Changing a nanobody against a DUF2795 protein

The target was a DUF2795 domain-containing protein from Haloferacales.

Target sequence: MTEEIKLSRLETELETPSYPADREDLSRTYAGTTVLYADGEEDLGELIDRVPQSTFEDPEDLFLAVQNALPIEAVGEPGQSDGDA

Starting nanobody, numbered sequentially rather than by an antibody scheme: QVQLQESGGGLVQPGGSLRLSCAASGRKFSRYDLGWFRQAPGKGREFVASISGDGSLTDYTDSVKGRFTISRDNAKNTMYLQMNNLKPEDTATYYCARLIVFSYPYLEEYYIHWGQGTQVTVSS

This is the structural model for those sequences.
């Protein structure tokens, strides 16, 4: 299904698949789904392909990984990865 | 889904202080960037302050710098907004929410899991 989704809807959209799931399967599932930014857009399948993790135990794990892969641009104080790794 | 709930609002005189709290349910609180927005009557929501998951990075809208301090206690799953030297223009409903893109904290569309809001009224 081809769809455009806002970032505010992304977490809910990522709850649809069954978990645990592999990155490759999720990337294929979401190919053609467009994530809308305030000033751009990106294919969700390609975004998922960029995350370092190969498997995801639940939707929140995937969402946090994807969140860390989003474009980040400094606005006065630069953003940092909020992972503890 | 994480749920956020604000508390600590009230009626205060100009120059007074309040501390707002934002309590979170659920796991992984220390991994969530968070922020505060406010909405005055007849206006849209506006950004107030944001804080990174580990608390090391903060941002503020210009009109509150030096008066408001955002903080978090990850052991208690709670974020705070200390508001000092309050002015009538600070009167609003204050909301906490989870910030998805820390570099763009002013954009309302980059927040999810909005709380119900807590009213702050600076007397007049």

All structures and binding effects described here were computed predictions, not measurements.

The first candidate carried Y32H/I112F, in CDR1 and CDR3 of the starting nanobody, which had no reliable pose on the target. It scored below the start and also lacked a dependable pose. The start remained the reference, the best design so far, on which each candidate was built.

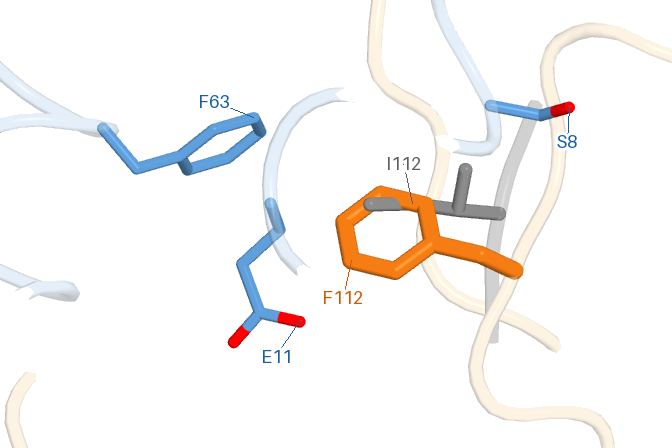
I112F is shown with target S8, E11 and F63, the old side chain gray, the new orange and the target blue. The close-ups each come from a single predicted structure, whose polar contacts are dashed; the discussion ignores those that don't recur across predictions.

Next came R31L/I100Q, removing a charge from CDR1 and adding polarity to CDR3, with no old contacts established. The predicted effect was negative, and no trustworthy pose emerged to explain it.

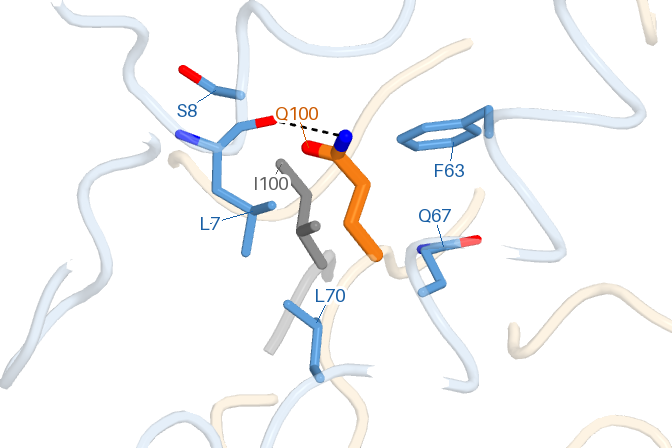
I100Q is shown with target L7, S8 and F63.

L57I/T58I put two isoleucines in CDR2, whose contacts were likewise unknown. Predicted affinity decreased, and the nanobody's placement stayed uncertain.

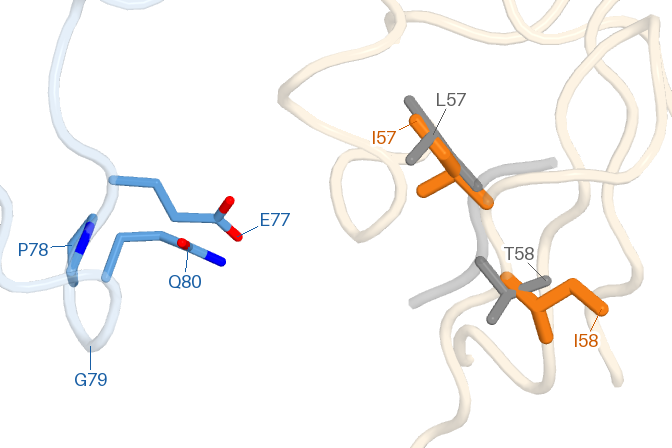
L57I/T58I appears with target E77 through Q80.

D33Y exchanged a CDR1 acid with no assigned partner for an aromatic ring. The candidate scored about level with the reference and was not kept. Its pose was still unresolved.

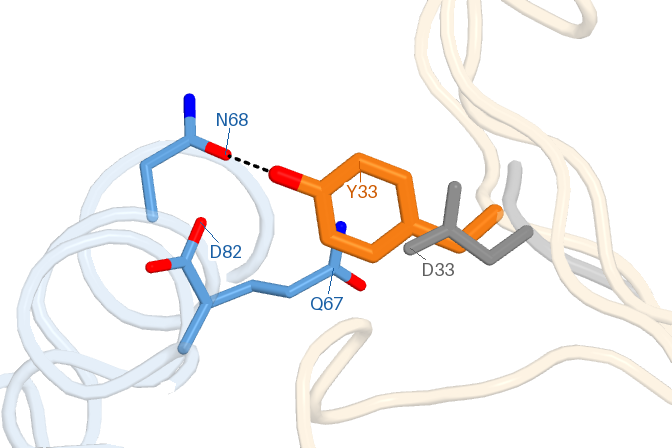
D33Y is drawn with target Q67 and N68.

V101Y/H113R changed two CDR3 residues with undefined contacts. It scored above the reference and replaced it. A credible pose appeared, with binder Y101 lying against target L7, Y37 and L70 and hydrogen bonding to the P71 backbone, while binder R113 formed a salt bridge with target E11. Tyrosine probably filled a hydrophobic patch better than valine, and arginine suited the acidic target, but their contributions could not be separated.

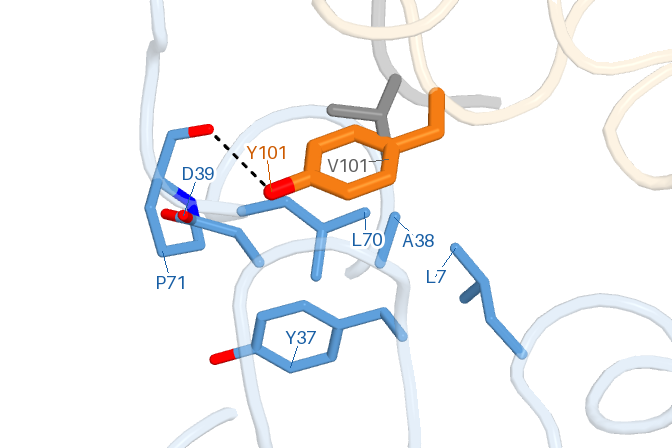
V101Y is shown with target L7, Y37, L70 and P71.

Y101L/S103I removed that tyrosine from its patch and enlarged a serine that grazed target P71, I72 and E73. Predicted affinity decreased sharply, and the pose became unreliable. Leucine lacks tyrosine's ring and hydroxyl, so hydrophobicity alone may have been insufficient, although isoleucine could also have crowded the loop.

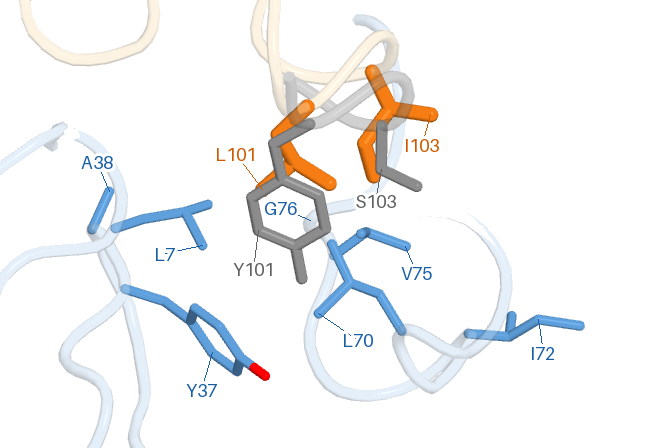
Y101L/S103I appears with target L7, Y37, L70 and I72.

In D33T/D59E/L99T, neither aspartate had a stable target contact, and the leucine only brushed target Q67. The predicted effect was strongly negative, leaving no dependable pose. The contacts did not explain this, though the replacements may have disturbed the nanobody's own loops.

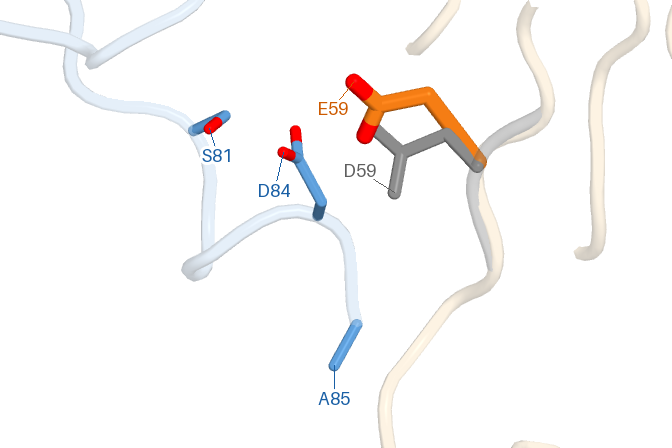
D59E is overlaid on the earlier pose, with target S81, D84 and A85.

I100Q/S103H replaced an isoleucine nestled against target L7, S8 and F63, along with the lightly engaged serine. The candidate scored far below the reference and could not be placed reliably. A polar amide plausibly suited the leucine and phenylalanine surface poorly, though histidine may have contributed.

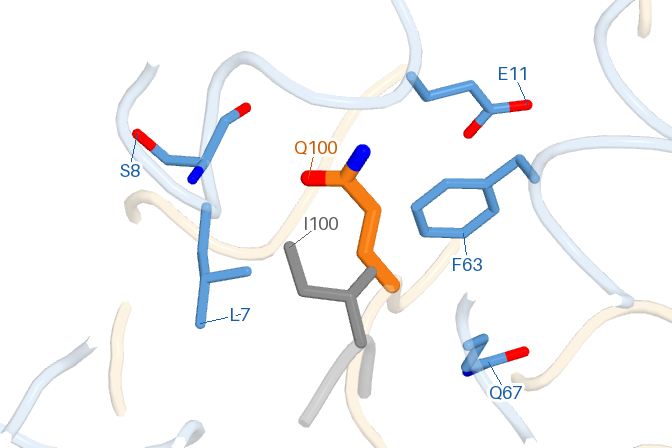
I100Q is drawn with target L7, S8, F63 and Q67.

S103D/Y104R altered the same serine and a tyrosine that touched target A38, D39 and E73, hydrogen bonding to D39. The pair was predicted to strengthen binding and was carried forward. Binder R104 formed a salt bridge with target D39, while binder D103 merely grazed target I72. Binder Y101 gained packing against target P71, and binder I112 against target S8 and F63, although binder Y110 lost its packing against target A38. Either the charge pairing or the repacking could have helped.

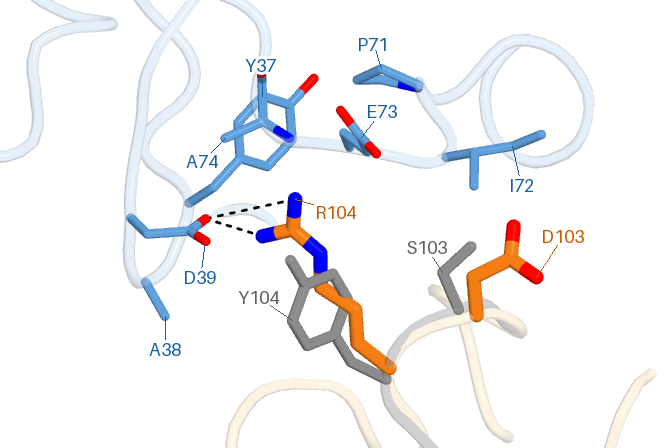
S103D/Y104R is shown with target D39, I72 and E73.

I100L/R104H changed the isoleucine resting on target L7, S8, F63 and Q67, and the arginine paired with target D39. Predicted affinity decreased greatly, and no clear pose remained. Mostly neutral histidine would pair poorly with an acid, but leucine's different branching may equally have spoiled the fit.

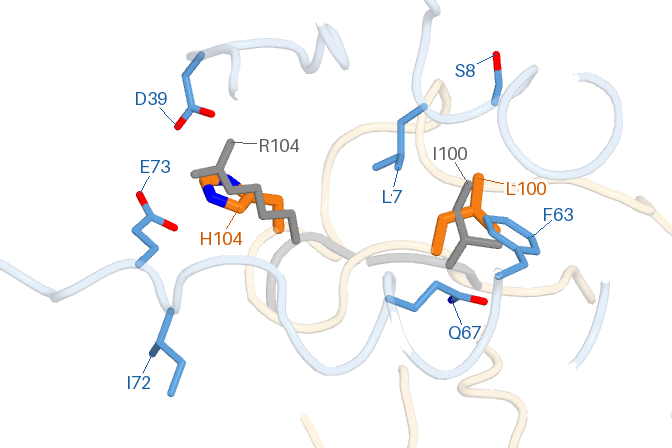
I100L/R104H appears with target L7, D39 and F63.

Y101M/R104H/Y110I removed that arginine and two tyrosines, both of which leaned on target L7. Binder Y101 also hydrogen bonded to the target backbone at P71, and binder Y110 did so at A38. The candidate scored far below the reference, without a settled pose. Neither methionine nor isoleucine offers a ring or hydroxyl, a likely part of the cost.

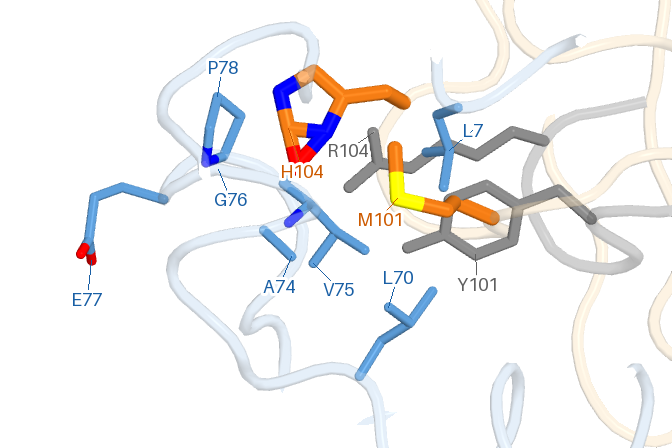
Y101M/R104H is drawn with target L7, L70 and V75.

Y110L/R113K replaced the tyrosine at target L7 and A38 and the arginine bridging to target E11. It was predicted to weaken binding greatly, and the pose was uncertain. Since lysine kept the charge, the missing tyrosine was the likelier cause, although lysine cannot copy arginine's bonding geometry.

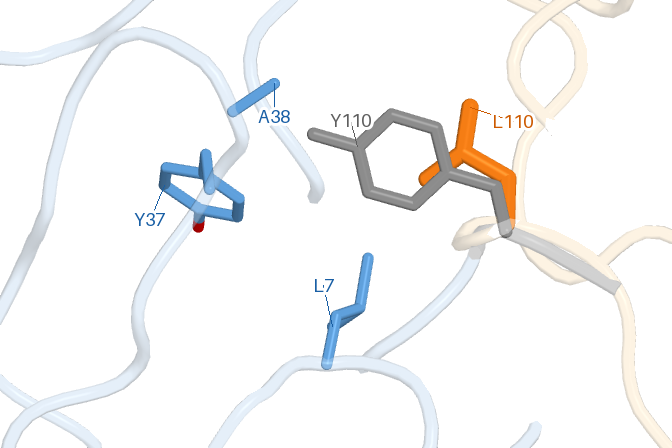
Y110L is overlaid on the earlier pose, with target L7, Y37 and A38.

R31Y/D103E/Y110Q changed the same tyrosine, an arginine lying against target L64, and the aspartate skimming target I72. The predicted effect was strongly negative, with no reliable placement. Glutamine can hydrogen bond but lacks an aromatic face, which may have mattered alongside the other replacements.

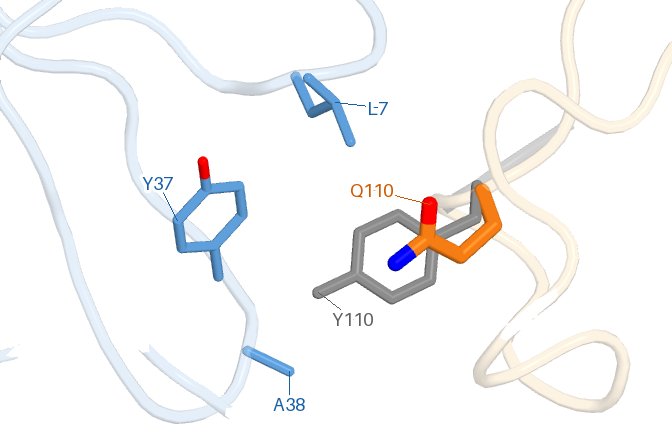
Y110Q is overlaid on the earlier pose, beside target L7, Y37 and A38.

I100V/D103S/Y110F shortened the isoleucine on target L7 and F63, restored serine near target I72, and removed the hydroxyl from the tyrosine bonded to target A38. Predicted affinity decreased steeply, and the pose lost definition. The isoleucine's extra carbon or the tyrosine's hydroxyl may have been important, but neither was tested alone.

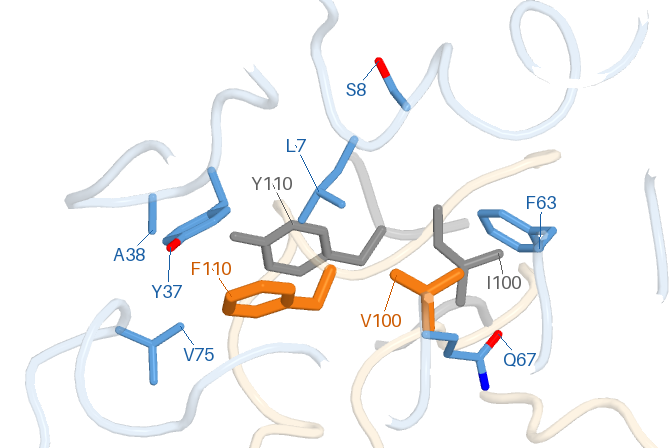
I100V/Y110F appears with target L7, A38 and F63.

L99N/I100V combined the same shortening with a polar replacement for the leucine that brushed target Q67. This candidate scored far below the reference and had no convincing pose. Every candidate that changed binder I100 had fared worse, suggesting a need for its exact shape, though each carried other replacements.

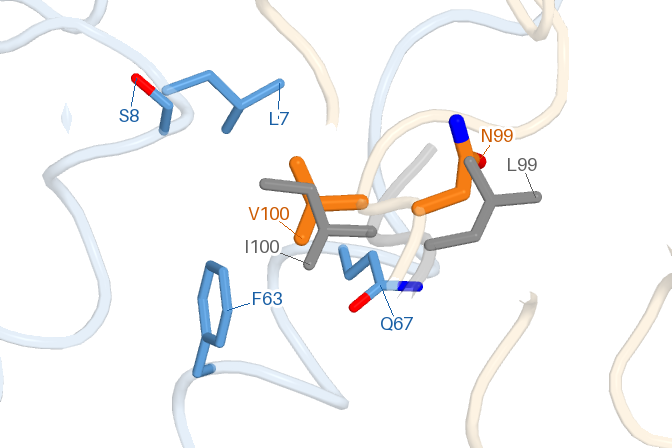
L99N/I100V is shown with target L7, S8, F63 and Q67.

D33Y/D59N/D103S removed three acids, of which the first grazed target Q67, the second had no steady partner, and the third grazed target I72. Predicted affinity increased, making this the reference. In a shifted pose, binder Y33 lay against target Q67 and I72 and hydrogen bonded to N68, while binder N59 only brushed target A74. Binder S103 hydrogen bonded to the target backbone at P71, E73 and, through its own backbone, V75. Binder K28, R31 and L57 gained contacts, whereas binder Y101 lost those with target P71 and binder I112 left target S8. Shedding negative charge probably suited this acidic target. D33Y alone had made no clear difference earlier, so any benefit from it apparently depended on its surroundings.

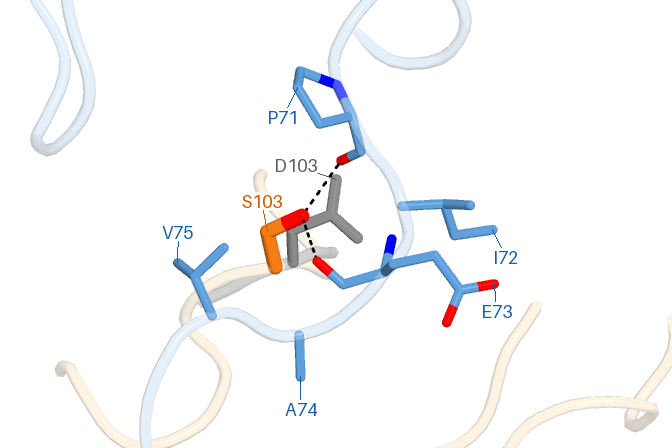
D103S is shown with target P71 through V75, the earlier binder overlaid on the candidate's pose.

K28R replaced a CDR1 lysine that formed a salt bridge with target D58 and touched E60 and L64. The predicted effect was positive, and the replacement was kept. Binder R28 paired with target E57, D58 and E60 while resting against D61 and L64, and neighboring binder R27 gained bridges to target E57 and D58. With charge unchanged, the gain likely came from arginine's broad guanidinium group reaching several acids at once.

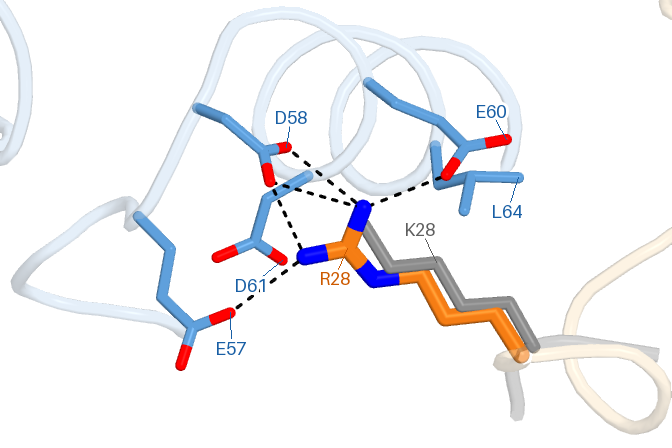
K28R appears with target E57, D58, E60, D61 and L64.

R104S/I112V shortened an arginine that bridged to target D39 and touched V75, and an isoleucine now only grazing target E11. The candidate scored above the reference and succeeded it. Binder S104 just reached target A38, binder V112 had no stable contact, and binder Y110 gained packing against target Y37. The contacts explained the gain poorly. Smaller side chains perhaps let the loop settle, and the salt bridge was evidently dispensable in this pose.

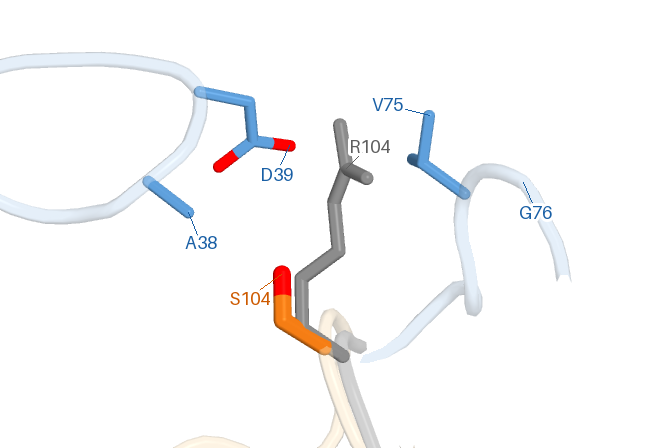
R104S is drawn with target A38, D39 and V75.

Y32L/F102Y changed a tyrosine that lay against target E60 and L64, hydrogen bonding to E60, and a phenylalanine resting on target I72. The pair was predicted to weaken binding greatly. Binder L32 still touched target L64 and binder Y102 still touched target I72, but target E60 lost both its tyrosine partner and its salt bridge with binder R98. That disruption was the likely cause, although F102Y could not be excluded.

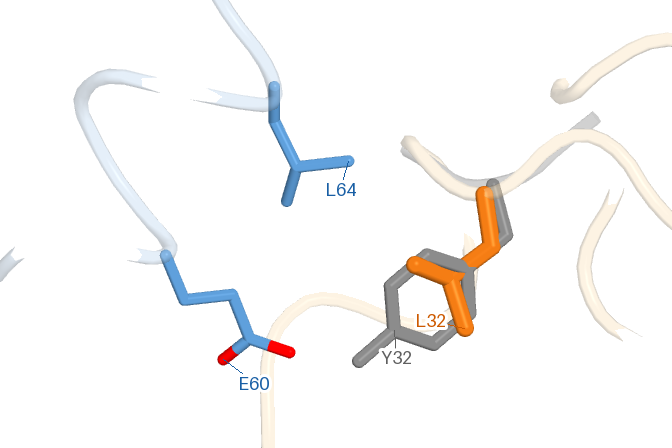
Y32L is shown with target E60 and L64.

The best design overall was the one produced by R104S/I112V. It carried K28R/D33Y/D59N/V101Y/Y104S/I112V/H113R relative to the start, scored far above it, and had a confidently predicted interface.

Final sequence: QVQLQESGGGLVQPGGSLRLSCAASGRRFSRYYLGWFRQAPGKGREFVASISGDGSLTNYTDSVKGRFTISRDNAKNTMYLQMNNLKPEDTATYYCARLIYFSSPYLEEYYVRWGQGTQVTVSS

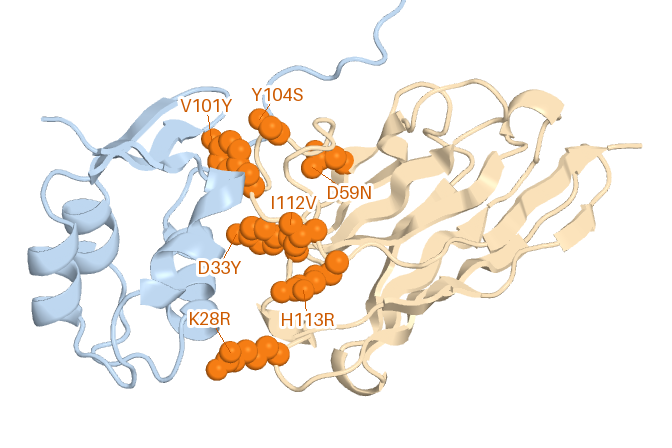
The final complex is shown with the target pale blue, the binder pale orange and side chains differing from the start as orange spheres.

The predictions favored a closely fitted CDR3, with isoleucine at 100 against target L7 and F63, and tyrosines at 101 and 110 covering target L7 and Y37 while hydrogen bonding to D39 and the A38 backbone, respectively. Binder Y33, L57 and F102 supplied aromatic or hydrophobic surfaces around target I72, and a small serine at binder position 103 bonded to the adjacent target backbone.

The target's acidic stretch from E57 to D61 was best matched by binder arginines at 27, 28, 31 and 98 and a tyrosine at 32, with binder R98 rather than R113 finally pairing with target E11. Binder positions 104 and 112 could be small. The predictions argued against reshaping binder I100, replacing its tyrosines at 32, 101 or 110, or leaving poorly engaged acids facing this target, although all of these cautions rested on replacements made in combination.